Scientist: The target is a bacterial YlxP-like protein, with this sequence: MFVGVLRLRLDIVGARSLKDKRSVVRSLKERAQSRMRVSIAEVGVLDDPRRATLGVAVVSNSAVMCDKVLADVAAMAGSLPHAVLTDRATEIVPFGDGGAGVQGGIEQALGRDDGDLGASSDMVEDAEDDE

The starting minibinder is: SNYDGVTAERQEDGTIIVTDKNGNQGPATVLEAHIEQESEDDIYLRLLVEAVVDGEERLYALLIHLDTREIRVEYPFSR

The two are predicted to dock like this:
């Protein structure tokens, strides 16, 4: 089982406010998350509208799959209107076999479903503690 | 400090072992991974993990500092 981590740096072309930056970041999140199960967050200096640093994480049983998904996110970032991808760094971290409960296989990594194994829901603490 | 005296250590093979305050241990199974920031220079990989500790399945949040690689344990529902 592996966790892939990607750090991206973007210059936000023509940004005049933090709202402009947040619009670009949201567009990337929506595009990536419509196709893939990834976590994306803005990190670093948050109050500069001209630059964004993004952290991306993905979980897979395949290191190759982690690398491919992160490369696809970087390609999406590089194709954004109003942004220039200026830096990227990738790390794939192994976490051993851990046991059950980790989603494996490419179909579950595509984000077609609830993100757990099949019919299993996240009714444990996640579904009830959304406040 | 760590939630409820629980520690987590990464082994040479990458496996994370959770040890509770009573010395009960289990390997961590990663369920979710997120990027979180506490300050400009303190960026973490936050892992929601499951471990069998003292015969019970328990959830923990493991925060791995991306620069120092130190692991902190939090209650998984901290906000």
């Amino acid at each position: 089982m592996f966790v892939g981590v990607l750090r991206l740096r973007l210059d936000i072309v023509g940004a005049r406010s933090l709202k402009d930056k947040r619009s670009v970041v949201r567009s990337l999140k929506e595009r990536a998350q419509s196709r893939m199960r990834v976590s994306i967050a803005e990190v670093g200096v948050l109050d500069d509208p001209r630059r964004a640093t993004l952290g991306v994480a993905v979980v897979s049983n395949s290191a190759v799959m982690c690398d491919k998904v992160l490369a696809d996110v970087a390609a999406m970032a590089g194709s954004l209107p109003h942004a220039v991808l200026t830096d990227r760094a990738t790390e794939i971290v192994p976490f051993g076999d851990g046991g059950a409960g980790v989603q494996g296989g490419i179909e579950q990594a595509l984000g077609r479903d609830d993100g757990d194994l099949g019919a299993s829901s996240d009714m444990v603490e996640d579904a009830e503690d959304d406040e | 400090s760590n939630y409820d005296g629980v520690t987590a250590e990464r082994q040479e093979d990458g496996t994370i072992i959770v040890t509770d305050k009573n010395g009960n241990q289990g390997p961590a199974t990663v369920l979710e991974a997120h990027i979180e920031q506490e300050s400009e220079d303190d960026i973490y990989l936050r892992l929601l993990v499951e471990a069998v500790v003292d015969g019970e399945e328990r959830l923990y949040a493991l925060l791995i500092h991306l620069d120092t690689r130190e692991i902190r344990v939090e209650y998984p529902f901290s906000r």

All structures and binding effects here are computed predictions, so experiments might show something different.

How is binding affected by changing binder Phe77, a loop residue with no steady hold on the target, to Ser?

Colleague: Negatively, in the prediction, so Phe77 stays. The variant can't be placed reliably on the target, and the contacts don't explain the loss.

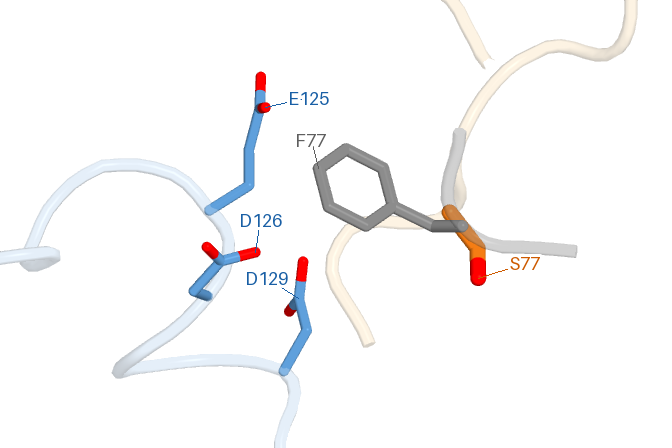
Binder Phe77 to Ser on the earlier pose, with the old side chain gray, the new one orange and target Glu125, Asp126 and Asp129 blue. These views use one predicted model apiece and draw its polar contacts as dashes; the text goes by what most predictions agree on, which may be fewer bonds.

Scientist: Binder Ala33 touches target Val3, Gln37 and Ile43 meet target Val43, Gln37 also hydrogen-bonds to target Gly44's backbone, and Arg69 forms a salt bridge with target Glu91. Is binding lost with Ala33 to Tyr, Gln37 to Met, Ile43 to Trp and Arg69 to Val?

Colleague: Yes, predicted binding declines sharply, and no dependable arrangement emerges. Losing two polar links while adding two large rings could spoil the fit, but no single mutation can be blamed.

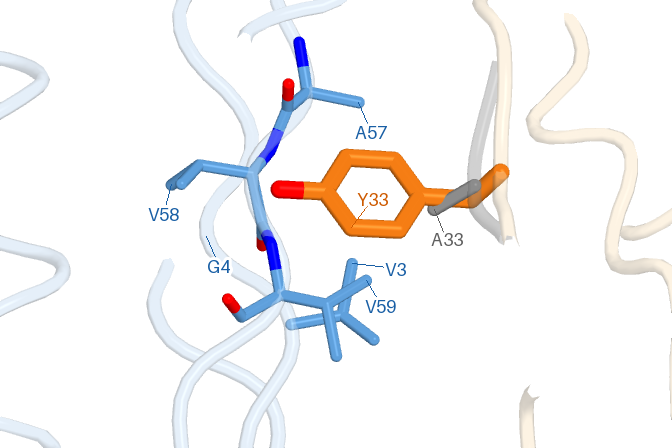
Binder Ala33 to Tyr on the earlier pose, near target Val3, Ala57 and Val59.

Scientist: Binder Ile35 rests against target Gly55, Val56 and Ala57, and binder Glu40 against target Gly44 and Val45. If we change Ile35 to Ser and Glu40 to Ala, do we lose affinity?

Colleague: Yes, modelled affinity falls steeply, leaving the binder's position uncertain. Small, polar serine probably covers that nonpolar strand poorly, though shortening Glu40 may contribute.

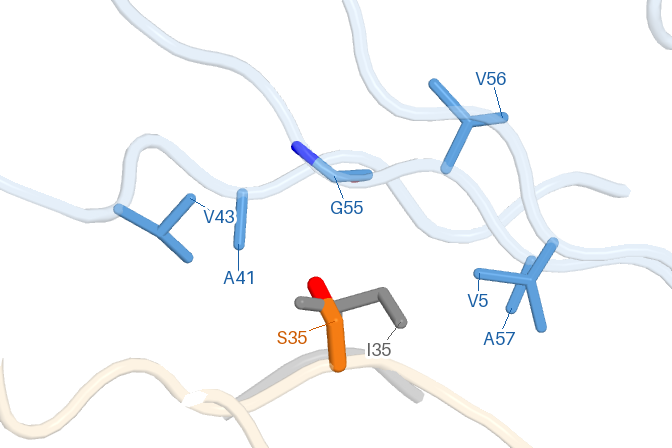
Binder Ile35 to Ser on the earlier pose, facing target Gly55, Val56 and Ala57.

Scientist: Binder Leu48, in the fifth strand, has no lasting target contact. If the Leu48 to Phe variant were made, would it lose its grip?

Colleague: No, its predicted grip would tighten greatly, making this the best design so far. Phe48 finds no steady partner either, but the binder shifts and its Arg10 now lies against target Phe95. The benefit may be indirect.

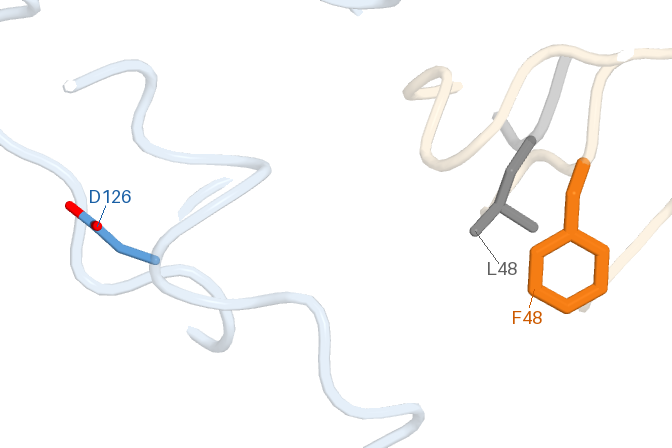
Binder Leu48 to Phe, with target Asp126.

Scientist: With Phe48 carried forward, what's the verdict on binder Ile16 to Val and Ala33 to Gln? The old residues touch target Phe95 and Val3, respectively.

Colleague: Unfavourable, with much weaker predicted binding and no trustworthy placement. Valine may cover the aromatic ring less well, or glutamine may crowd a spot suited to alanine.

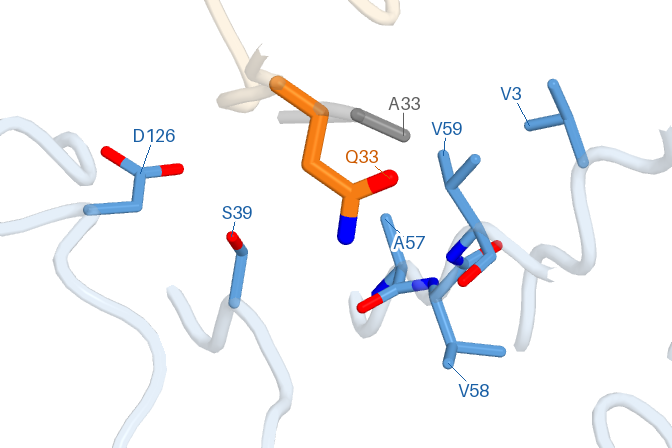
Binder Ala33 to Gln, near target Val3, Ser39 and Val59.

Scientist: Besides touching target Phe95, binder Arg10 hydrogen-bonds to target Pro94's backbone. Which direction does binding move with Arg10 to Gln?

Colleague: Downward, as computed. The binder shifts, and Gln10 keeps the Phe95 contact but lacks the hydrogen bond. Arginine's longer reach probably lets it do both jobs.

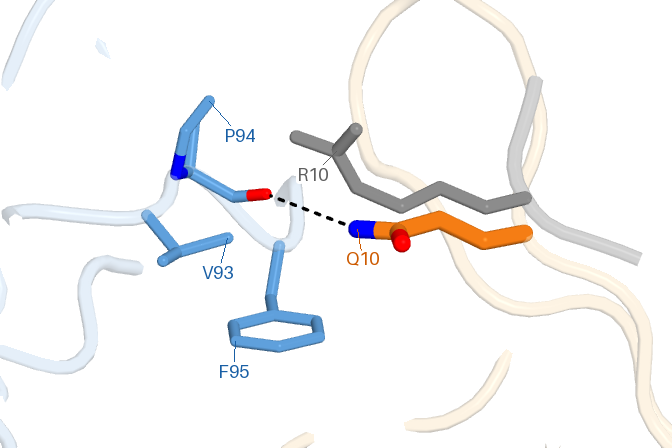
Binder Arg10 to Gln, beside target Val93, Pro94 and Phe95.

Scientist: Binder Gly14 grazes target Pro94 through Gly96, Ile43 meets target Val43, Leu45 sits against target Val3, Val5 and Phe95, and Glu57 has no steady partner. How is binding affected by Gly14 to Gln, Ile43 to Val, Leu45 to His and Glu57 to Lys?

Colleague: Very negatively, the prediction says, and the new contacts are uncertain. Polar histidine in a hydrophobic patch is a plausible cause, though this step doesn't isolate it.

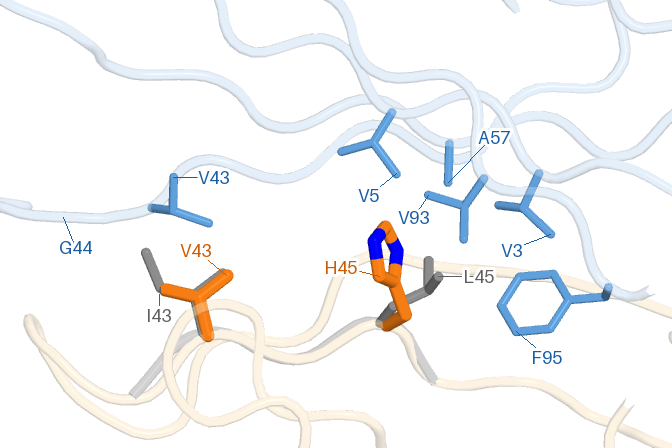
Binder Leu45 to His and Ile43 to Val on the earlier pose, with target Val3, Val5, Val43 and Phe95.

Scientist: Is binding lost with binder Arg10 to Ala, Glu40 to Lys, Ile43 to Asn and Glu57 to Ser? The first three positions contact target Pro94 and Phe95, Gly44 and Val45, and Val43, respectively.

Colleague: Yes, computed binding declines heavily, without a convincing docked position. Alanine can't supply arginine's hydrogen bond, and asparagine is a poor match for valine, so several losses may add up.

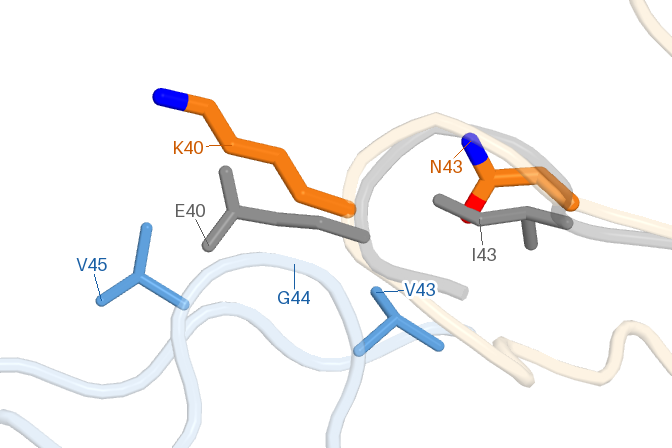
Binder Ile43 to Asn and Glu40 to Lys on the earlier pose, by target Val43, Gly44 and Val45.

Scientist: Binder Ala28 lies in a loop without a regular target contact. If we change Ala28 to Gly, do we lose affinity?

Colleague: No, predicted affinity is about the same. The binder shifts so that its Pro27 meets target Gly98, which Gly28 brushes too. Those contacts apparently add little, and Ala28 stays.

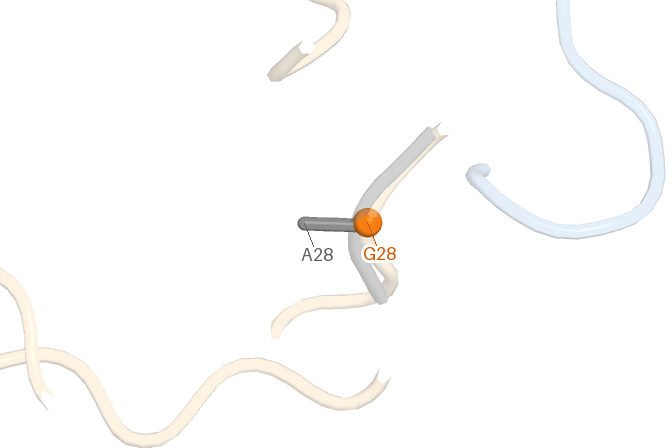
Binder Ala28 to Gly, with the old binder overlaid on the new pose and no target residue close enough to draw.

Scientist: Binder Arg10 holds target Pro94 and Phe95, Thr29 lacks a steady partner, Val30 touches target Val59 and Phe95, and His34 touches target Ser39. Would a variant with Arg10 to Leu, Thr29 to Trp, Val30 to Leu and His34 to Gln lose its grip?

Colleague: Yes, its modelled grip would loosen considerably. In a shifted pose, Leu30 and Gln34 keep those partners, Trp29 reaches target Gly98, and Leu10 moves to target Ile106 and Glu107. Losing arginine's hydrogen bond may be part of the cost.

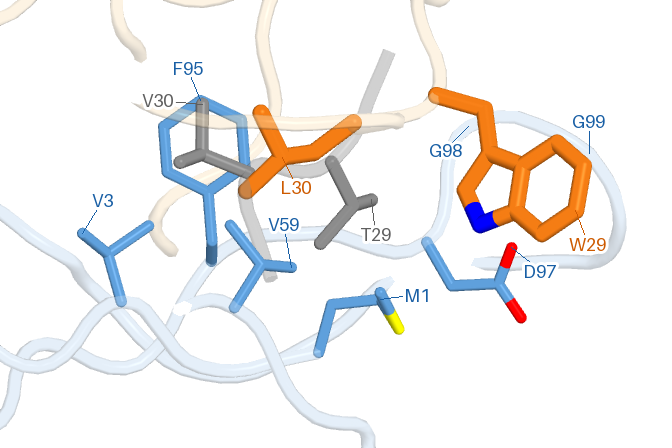
Binder Val30 to Leu and Thr29 to Trp, near target Val59, Phe95 and Gly98.

Scientist: What's the verdict on binder Arg10 to Leu with Asp13 to Ser, Thr19 to Arg and Gln25 to Glu? Apart from Arg10's contacts, there is only Asp13 skimming target Gly96.

Colleague: Unfavourable, with far weaker binding expected and the placement unresolved. That fits a role for Arg10, although the other three mutations all alter charge and could matter too.

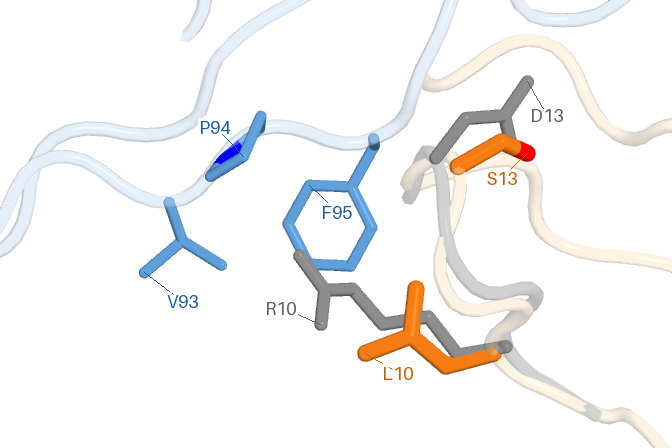
Binder Arg10 to Leu and Asp13 to Ser on the earlier pose, beside target Val93, Pro94 and Phe95.

Scientist: Binder Gln11 and Glu36 are strand residues that don't consistently touch the target. Which direction does binding move with Gln11 to Leu and Glu36 to Tyr?

Colleague: Upward in the prediction, so both join Phe48 in the best design so far. The pose changes, but neither new residue gains a steady contact that explains the improvement.

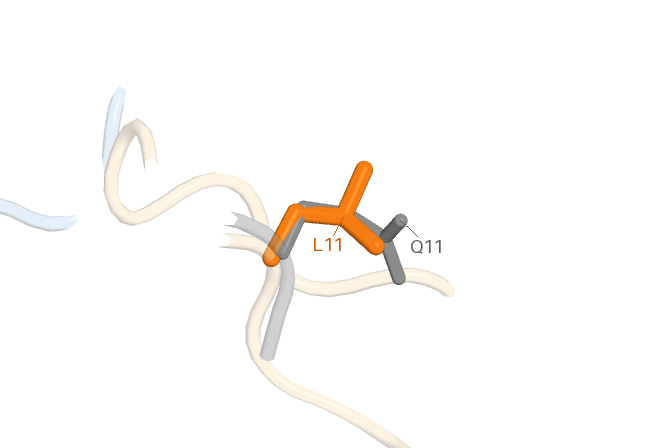
Binder Gln11 to Leu, with the old binder overlaid on the new pose and no target residue in drawing range.

Scientist: Binder Ala28 and Thr29 now graze target Gly98, Thr29 also grazes target Asp97, Ala33 meets target Val3, and Glu50 has no steady partner. How is binding affected by Ala28 to Arg, Thr29 to Ser, Ala33 to Tyr and Glu50 to Trp?

Colleague: Negatively, by a wide predicted margin, with no reliable geometry. Every variant enlarging Ala33 fares badly, which suggests limited room, but each carries other mutations.

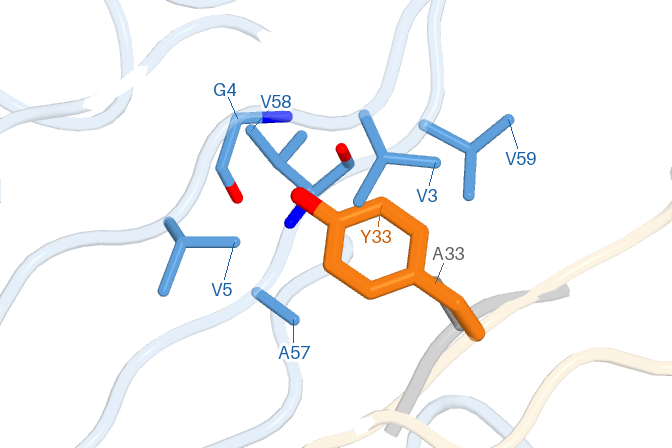
Binder Ala33 to Tyr on the earlier pose, near target Val3, Val5 and Ala57.

Scientist: Is binding lost with binder Glu12 to Lys, at a loop position lacking any stable target contact?

Colleague: No, it's essentially preserved in the model. The binder shifts, but lysine finds no partner either, which may be why the charge reversal is tolerated. It isn't adopted at this step.

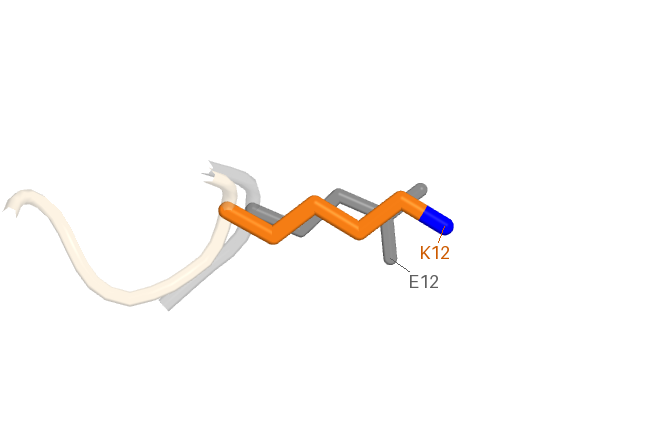
Binder Glu12 to Lys, with no target residue near enough to show.

Scientist: Binder Leu31 brushes target Val59, Ile64 leans on target Phe95, and Glu12 and Pro76 make no steady contact. If we combine Glu12 to Lys, Leu31 to Gln, Ile64 to Met and Pro76 to Leu, do we lose affinity?

Colleague: No, we gain predicted affinity, and all four enter the best design so far. The binder shifts: Gln31 lightly touches target Val59, Ser120 and Ser121, Met64 stays against target Phe95, and binder Leu66 gains target Val5. Lys12 and Leu76 remain unpartnered. Flexible methionine may fit the ring better, or removing proline may help its strand, but the credit can't be divided.

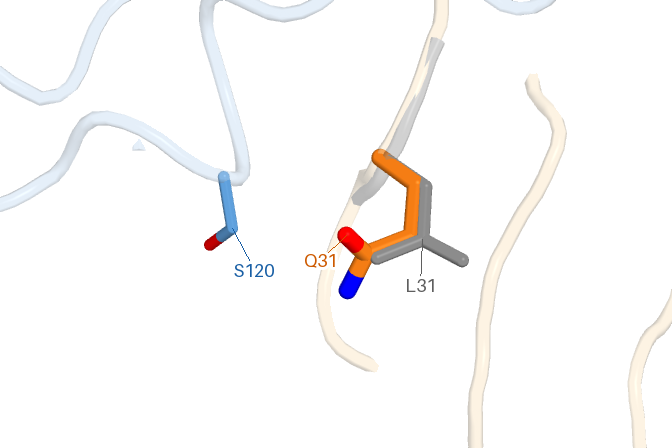
Binder Leu31 to Gln near target Ser120, with the old binder overlaid on the new pose.

Scientist: Binder Phe48 now rests against target Asp130, to which binder Tyr75 hydrogen-bonds. Would a variant with Phe48 to Leu and Tyr75 to Phe lose its grip?

Colleague: No, its predicted grip stays about the same, and neither mutation is kept. The pose shifts and both contacts disappear, so they seem dispensable here. That fits an indirect, context-dependent benefit from Phe48, though the Tyr75 mutation clouds the comparison.

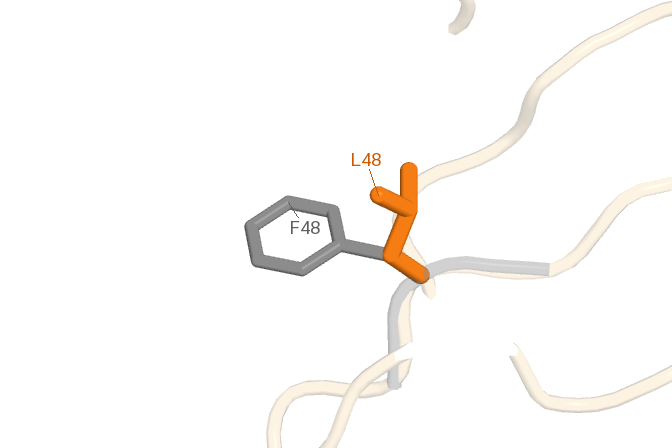
Binder Phe48 to Leu, with the old binder overlaid on the new pose and no target residue close enough to appear.

Scientist: Which design is best overall?

Colleague: The one carrying Gln11 to Leu, Glu12 to Lys, Leu31 to Gln, Glu36 to Tyr, Leu48 to Phe, Ile64 to Met and Pro76 to Leu. It is predicted to bind far better than the start, with a confidently modelled interface.

Its sequence is: SNYDGVTAERLKDGTIIVTDKNGNQGPATVQEAHIYQESEDDIYLRLFVEAVVDGEERLYALLMHLDTREIRVEYLFSR

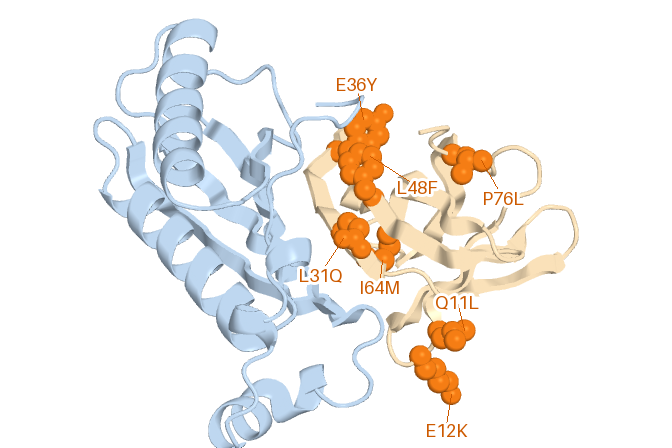
The whole final complex, with the target pale blue, the binder pale orange and side chains that differ from the start as orange spheres.

Scientist: What does this target want from a binder?

Colleague: The predictions favour hydrophobic cover for its strands. Binder Ile16, Val30, Leu47 and Met64 surround target Phe95. Binder Ala33, Leu45 and Leu66 cover the patch at target Val3 and Val5, binder Ile35 lies over target Gly55 through Ala57, and binder Ile43 meets target Val43.

Polar links complete the fit. The best supported is binder Arg10 reaching target Pro94's backbone. Binder Gln37 also bonds to target Gly44's backbone, and binder Asp67 and Arg69 pair with target Arg7 and Glu91, though none of those is tested alone.

The predictions favour keeping Arg10 and, on the less certain evidence of combined mutations, avoiding bulk at binder position 33 and polar side chains at 35, 43 and 45. The modelled gains come with that core largely preserved and with changes mostly outside it, which may adjust how the binder sits.